The target was an HTH cro/C1-type domain-containing protein.

Target sequence: MQTWYLIENEADYQKATTRYEEIRETVQGTVENKEKQLLAFLINKYEEQLWEMPEVDPVELIKIRMEEFGYKAADLAKEYGDKGTVSKVLNYKQSLSLTMIRKFSKLLRIPIEALTKEYALQ

Starting minibinder sequence: SKLERVRRIFRKYLPDFSDEDFDAFFGTNENLSGVELRRRAKEAAKAYVESHAGSSRAKEAKERAARVFYLVRLALPDDV

Structure prediction before any mutation:
């Protein structure tokens, strides 16, 4: 296993992504698979700091992920239990509750911190 | 597919980034990994910002590029 450090420049980013692709098809539990997991972490850390965090509100993000999964409001209501409330949230008429944040984060695979950002209601 | 997810994000949030521009960075290989797609997205977003450098829309281009890259990263978590 090669020694890896935090990625601080484009050259090291290219080395890391190249190595990741070389060992992409490794079996879990092997040394190369452990190296791949470390590389994934380091690559993500570099990518996170490339630009300022953009303004994407939680409702917009939910709608983007709904489209990706082919989900409709009814699918979200199945998890939450109240389609009327889900509809109001998706139309900016009511804020996300903590219960909704937890359930939609799991359903749509959105990090919880992305759903806790403040946003305006209509 | 992963490639089509990235294409939809670029098309929606970078309206003056043509499908021809997209194909130049991403090609048509449906088997690209999430990491490789993110790497190409980084290069495409950088090129988009550079193409608007010095224009009245330079700040907006940087904001759009940051948004697109964030959304691509969210849509394409690490392959394991």
């Amino acid at each position: 296993m090669q020694t890896w450090y935090l990625i601080e420049n484009e050259a090291d980013y290219q080395k890391a992504t190249t190595r990741y692709e070389e060992i992409r098809e490794t079996v879990q539990g092997t040394v190369e698979n452990k190296e791949k997991q470390l590389l994934a972490f380091l690559i993500n850390k570099y990518e996170e700091q490339l630009w300022e965090m953009p303004e994407v509100d939680p409702v917009e993000l939910i709608k983007i992920r709904m489209e990706e999964f082919g989900y409709k409001a009814a699918d979200l209501a199945k998890e939450y239990g109240d389609k009327g409330t889900v509809s109001k949230v998706l139309n900016y008429k009511q804020s996300l509750s903590l219960t909704m944040i937890r359930k939609f984060s799991k359903l749509l695979r959105i990090p919880i911190e992305a759903l806790t950002k403040e946003y305006a209601l209509q | 597919s992963k490639l089509e997810r990235v294409r939809r994000i670029f098309r929606k949030y970078l309206p003056d980034f043509s499908d021809e521009d997209f194909d130049a960075f991403f090609g048509t290989n449906e088997n690209l990994s999430g990491v490789e797609l993110r790497r190409r997205a980084k290069e495409a977003a950088k090129a988009y910002v550079e193409s608007h450098a010095g224009s009245s829309r330079a700040k907006e281009a940087k904001e759009r590029a940051a948004r697109v890259f964030y959304l691509v990263r969210l849509a394409l978590p690490d392959d394991v």

All structures and binding changes described here were predicted by a computational model, and none was measured.

## Mutant 1: E43N and A45M

In the binder's third helix, E43N removed a negative charge near target E10, and A45M lengthened a side chain resting on target W51. The mutant scored about level with the starting design, which remained the reference. N43 had no consistent partner, while M45 still lay against W51. Together, relieving a likely repulsion and adding nonpolar bulk brought no evident benefit.

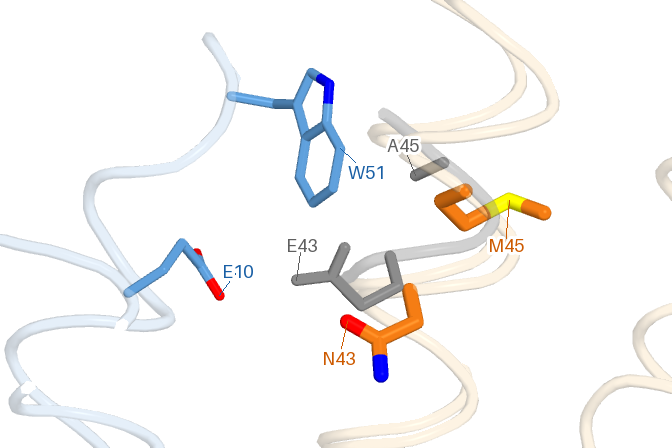
A45M and E43N near target E10 and W51, with old side chains in gray, new ones in orange and target residues in blue. Each close-up shows one of several predicted models, with close polar atoms joined by dashes; the text goes by what most predictions agree on, which may be fewer bonds.

## Mutant 2: S33E and L71S

S33E replaced a loop serine that hydrogen-bonded to target E21 and touched R24, while L71S replaced a fourth-helix leucine lying against target I64. This pair scored far below the reference, and the binder could not be placed reliably. Repulsion from E21 and the loss of a hydrophobic contact were both plausible causes.

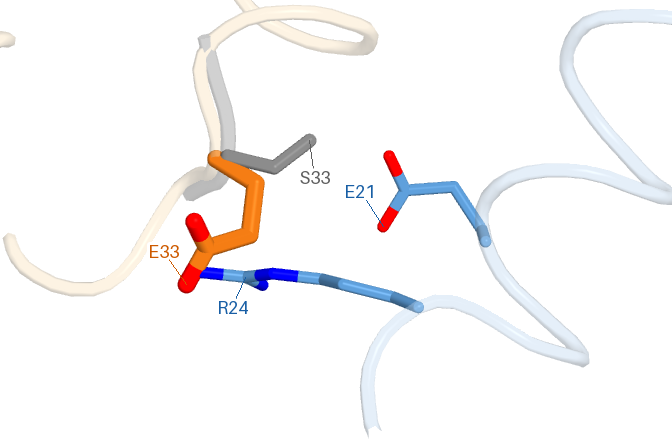
S33E laid onto the reference pose, beside target E21 and R24.

## Mutant 3: S33Y and V35N

S33Y put an aromatic ring at the same loop position, and V35N made polar a third-helix residue that sat against target T17 and Y20. The mutant was expected to be a much weaker binder, and again no dependable binding arrangement emerged. Tyrosine may have been too large for the site, or asparagine poorly suited to the valine's nonpolar contacts.

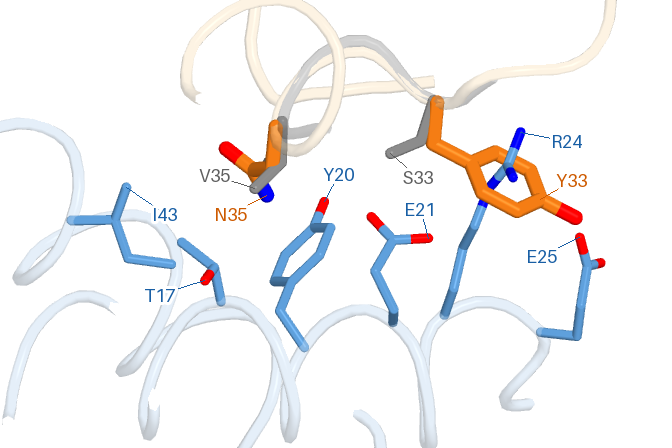
V35N and S33Y laid onto the reference pose, near target T17, Y20, E21 and R24.

## Mutant 4: R39A and K42N

R39A and K42N shortened two basic residues of the third helix. R39 had touched target Y13 and T17, while K42 had met target Y13 and L50 and formed a salt bridge with E10. The modelled interaction got stronger, and this mutant became the reference.

A39 kept the contact with Y13, and N42 stayed against L50 while hydrogen-bonding to target W51. Binder K46 took over the salt bridge to E10 and, along with binder V49, came to rest on W51. The shorter side chains may have let the helix settle around the tryptophan.

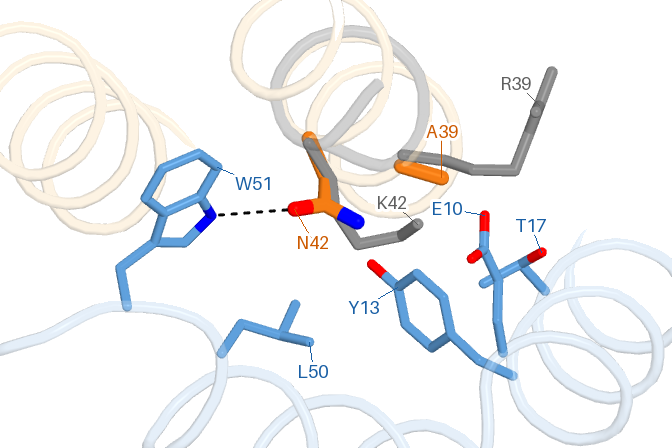
K42N and R39A with target E10, Y13, T17, L50 and W51.

## Mutant 5: A39G and L74Y

A39G removed the methyl group touching target Y13, and L74Y enlarged a fourth-helix residue set against target L61 and P111. The pair was predicted to destabilize the complex. Y74 kept both contacts and added a backbone hydrogen bond with target R65, but G39 only grazed Y13, and binder D78 and D79 lost contacts with target A40 and Y20. Glycine may have loosened its helix, or the tyrosine displaced the binder's tail.

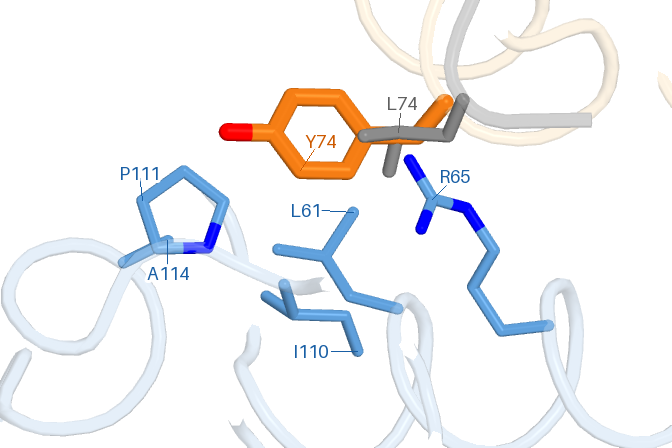
L74Y among target L61, R65, I110, P111 and A114.

## Mutant 6: N42V and R67Y

N42V replaced the asparagine contacting target L50 and W51. R67Y replaced a fourth-helix arginine that touched target V56, hydrogen-bonded to the E55 backbone and paired with E60. These substitutions were expected to reduce affinity sharply. V42 lay against target Y13 and L50, and Y67 against P54 and V56, but their predecessors' polar bonds were gone. Binder V49 and A65 also left W51, suggesting a disturbed fit around that residue.

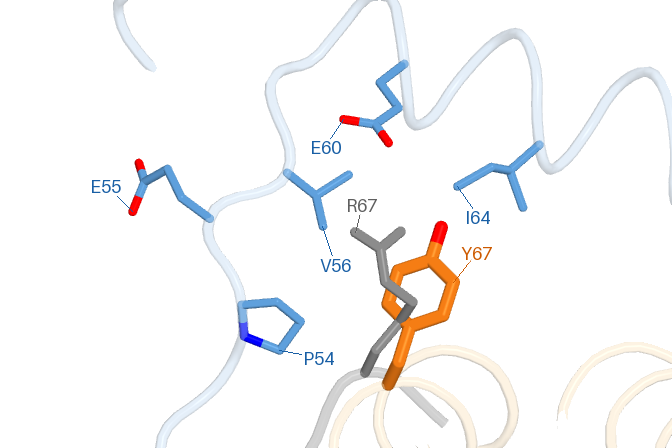
R67Y beside target P54, E55, V56 and E60.

## Mutant 7: Y13R

Y13R altered the binder's own Y13, a first-helix residue in light contact with target I64. The modelled interaction got much weaker. R13 merely brushed target E60, and binder V80 replaced D78 against target A40. These small changes did not explain the result, although the tyrosine may have supported the binder's fold.

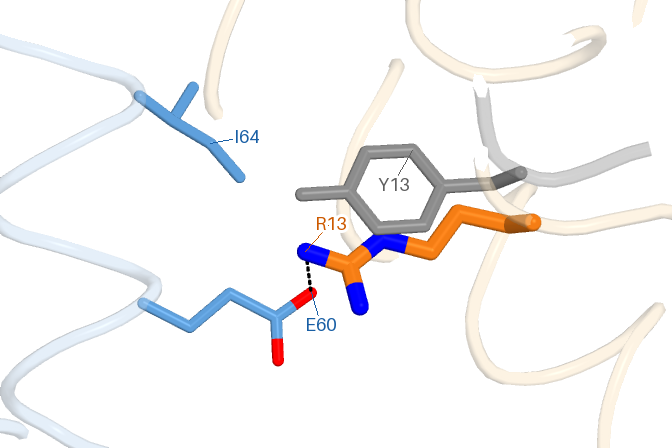
Binder substitution Y13R near target E60 and I64.

## Mutant 8: V35L and A75D

V35L enlarged the valine against target T17 and Y20, and A75D added a charge where the fourth helix skimmed target R65 and E68. The mutant scored far below the reference. D75 formed a salt bridge with R65, but the binder shifted, carrying L35 to target F41 and N44 and breaking the loop's hydrogen bonds to target E21 and R24. Either substitution could have driven this apparently costly movement.

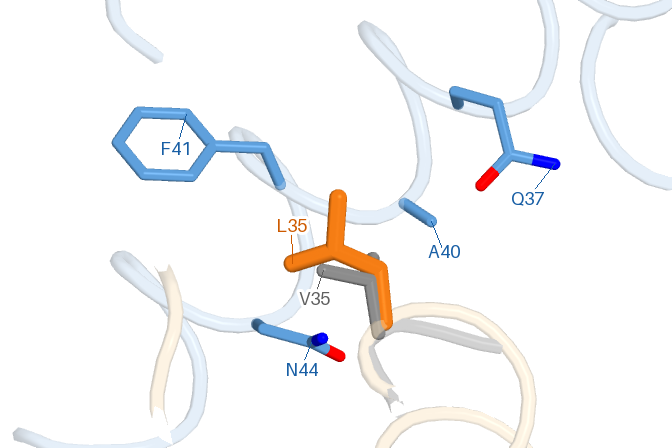
V35L near target Q37, A40, F41 and N44, with the reference binder laid onto the new pose.

## Mutant 9: R67L

R67L exchanged the arginine contacting target E55, V56 and E60 for a nonpolar residue. It was expected to enhance affinity and was carried into the reference. L67 nestled against target P54 and V56, while binder L74 moved from target L61 to R65. A compact hydrophobic side chain appeared to suit this target loop. Losing the arginine's polar bonds was therefore unlikely to explain mutant 6, where N42V or the tyrosine's bulk remained possible causes.

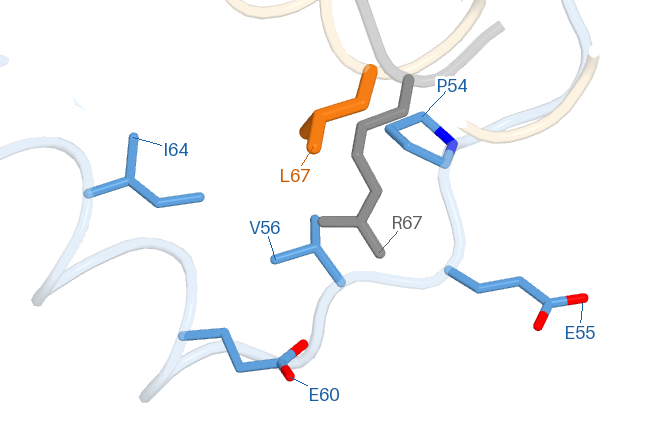
R67L beside target P54, E55, V56 and E60.

## Mutant 10: A45E and F69L

A45E introduced an acid where alanine touched target W51, and F69L removed a fourth-helix ring spanning target E47, L50 and W51. A large destabilization of the complex was predicted. E45 made no lasting contact, L69 reached only W51, and binder N42 and K46 lost their hold on that tryptophan. Both the added charge and the missing ring could have spoiled this largely nonpolar cluster.

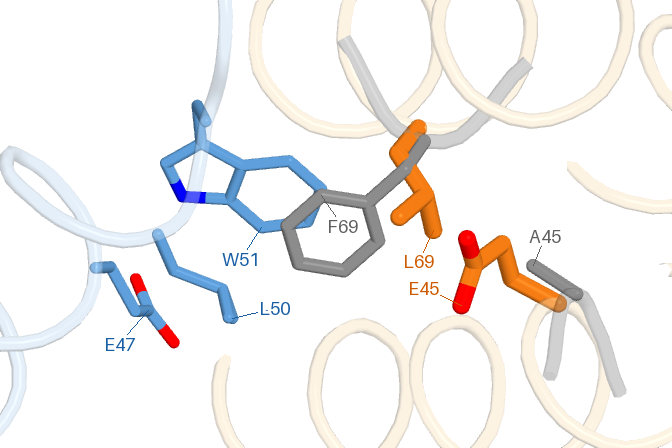
F69L and A45E with target E47, L50 and W51.

## Mutant 11: A39R

A39R restored the original arginine in place of the alanine touching target Y13. Predicted affinity was essentially unchanged, and the reference kept A39. The arginine touched Y13 and regained target T17 to no apparent advantage. Since either residue served here, the gain in mutant 4 probably came mainly from K42N.

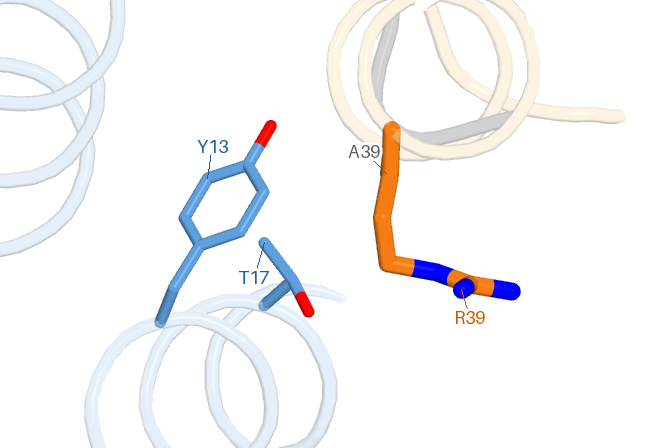
A39R beside target Y13 and T17.

## Mutant 12: A45L and F69E

A45L enlarged the alanine on target W51, while F69E replaced the ring across target E47, L50 and W51 with an acid. The mutant was expected to be a weaker binder. Both new residues touched only W51, and binder R73 lost its hydrogen bond to target N44 and its packing against E47. Glutamate was probably a poor replacement for a broad ring beside the acidic E47, though its effect was not isolated.

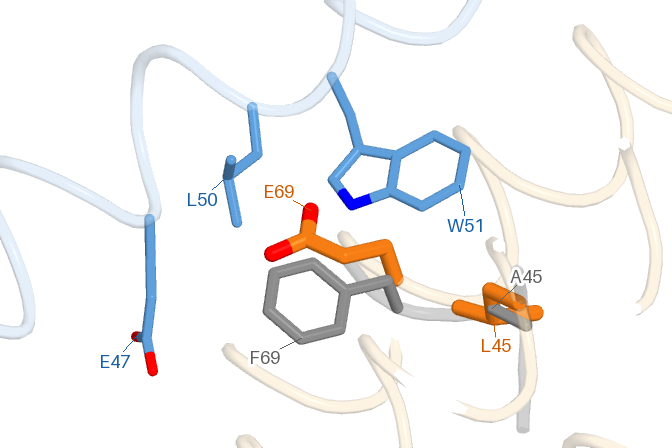
F69E and A45L with target E47, L50 and W51.

## Mutant 13: V35L and Y70I

V35L changed the valine that now touched target T17, Y20 and I43, and Y70I changed a fourth-helix tyrosine lying across target M53, P54 and L61. The modelled interaction became far weaker. L35 traded T17 for target A40, while I70 retained only P54. Isoleucine seemed unable to cover the ring's surface, and the leucine may have added to the cost.

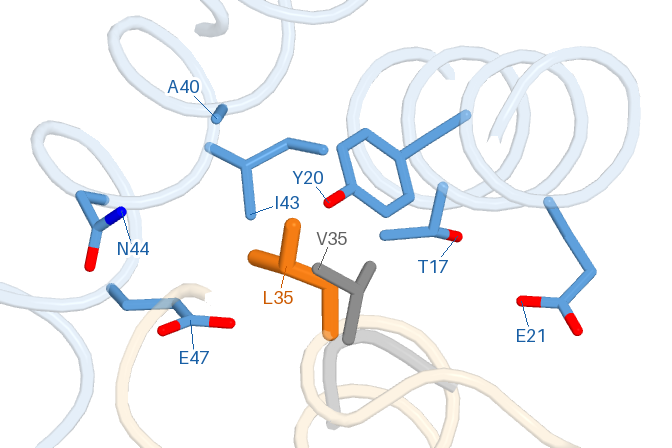
V35L among target T17, Y20, A40 and I43.

## Mutant 14: V35S and A39W

V35S placed a small polar residue at the site facing target T17, Y20 and I43, and A39W placed a large aromatic one where alanine met target Y13. This combination scored below the reference. S35 kept Y20 and hydrogen-bonded to target E21, while W39 spread over Y13, Q14 and T17. These additions apparently did not offset the reduced packing at position 35 and a lost backbone hydrogen bond between binder N31 and target R24.

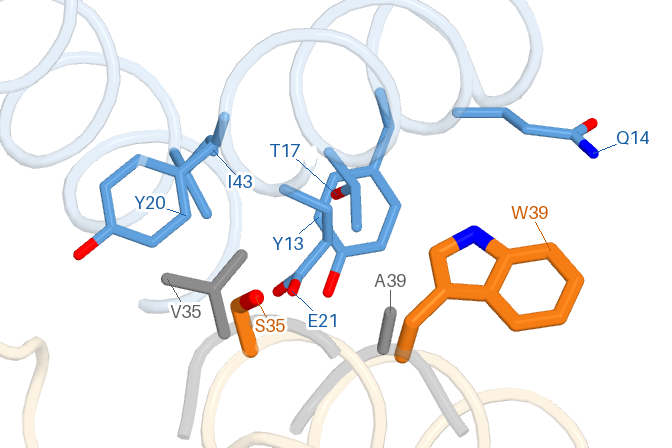
V35S and A39W with target Y13, Q14, T17, Y20, E21 and I43.

## Mutant 15: V35L and F69E

V35L and F69E together altered the valine on target T17, Y20 and I43 and the phenylalanine on target E47, L50 and W51. Affinity was expected to fall steeply. L35 lost T17, E69 had no stable partner, and binder N42 and A45 parted from W51. The drop exceeded that of mutant 12, which shared F69E, so V35L may have added a penalty here, or A45L softened one there.

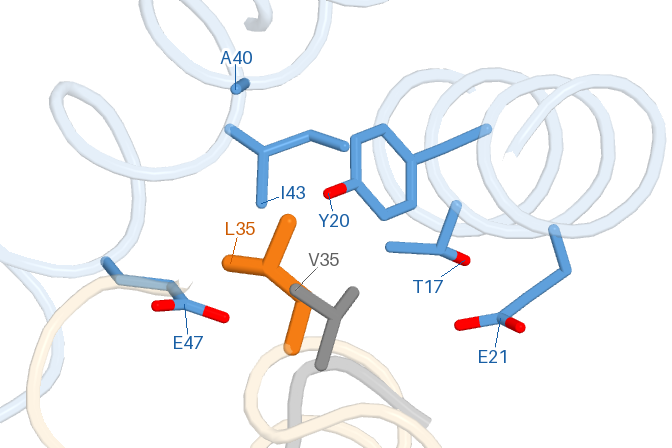
V35L near target T17, Y20, I43 and E47.

## Mutant 16: F26L and E36A

F26L changed a second-helix residue with no regular target contact, and E36A removed a third-helix acid pressed against target E21. The pair was predicted to stabilize the complex, and the mutant became the reference.

L26 still did not engage the target, and A36 scarcely reached E21. Binder S33 gained a backbone hydrogen bond with E21, A39 reached target T17, and D79 paired with target R24, although N42 left target L50. Relief of repulsion between the two glutamates was the simplest explanation, but F26L could have contributed through the binder's fold.

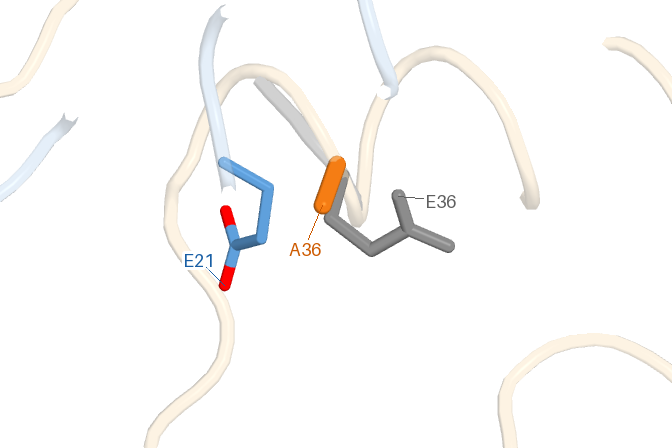
E36A beside target E21.

## Mutant 17: V35I and Y70A

V35I extended the valine on target T17, Y20 and I43, while Y70A removed the ring covering target M53, P54 and L61. The mutant scored far below the reference. I35 preserved the valine's contacts and added target A40, whereas A70 kept none of the tyrosine's. As in mutant 13, the missing ring was a likely cause, though position 70 was never changed alone.

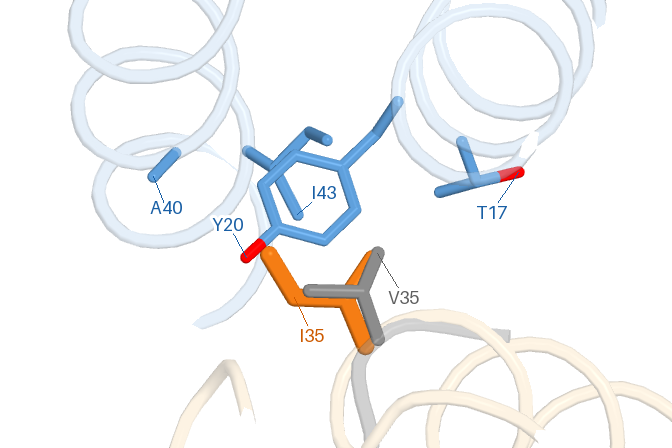
V35I among target T17, Y20, A40 and I43.

## The final design and what the predictions favored

The best design was mutant 16, which carried F26L, E36A, R39A, K42N and R67L and scored far above the starting design.

Final sequence: SKLERVRRIFRKYLPDFSDEDFDAFLGTNENLSGVALRARANEAAKAYVESHAGSSRAKEAKERAALVFYLVRLALPDDV

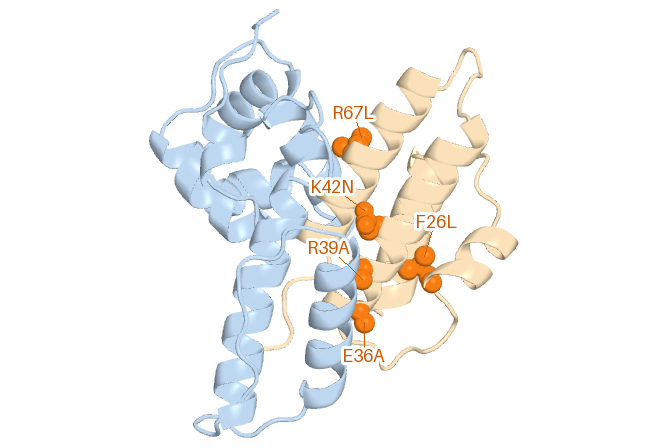
The final complex, with the target in pale blue, the binder in pale orange and the substituted side chains as orange spheres.

The predictions favored a binder that enclosed target W51, using a hydrogen-bonding asparagine at position 42, an aromatic ring at 69, and packing from A45, K46, V49, A65 and A66. Along the fourth helix, they favored leucine at 67 and tyrosine at 70 against target P54, with hydrophobic L71 and L74 meeting target I64 and P111. Binder R38 and R73 formed salt bridges with target E47 but were never varied.

Near target Y20 and E21, the preferred binder had a small hydrogen-bonding serine at 33, a compact hydrophobic valine at 35 and an uncharged residue at 36. Position 39 accepted alanine or arginine, while binder position 13 strongly favored tyrosine over arginine.

The predictions disfavored designs that placed acids beside target E21, E47 or W51, removed the binder's rings at 69 or 70, or put leucine or a polar residue at 35. Most of these preferences came from paired substitutions, so they were firmer for the combinations than for any single residue.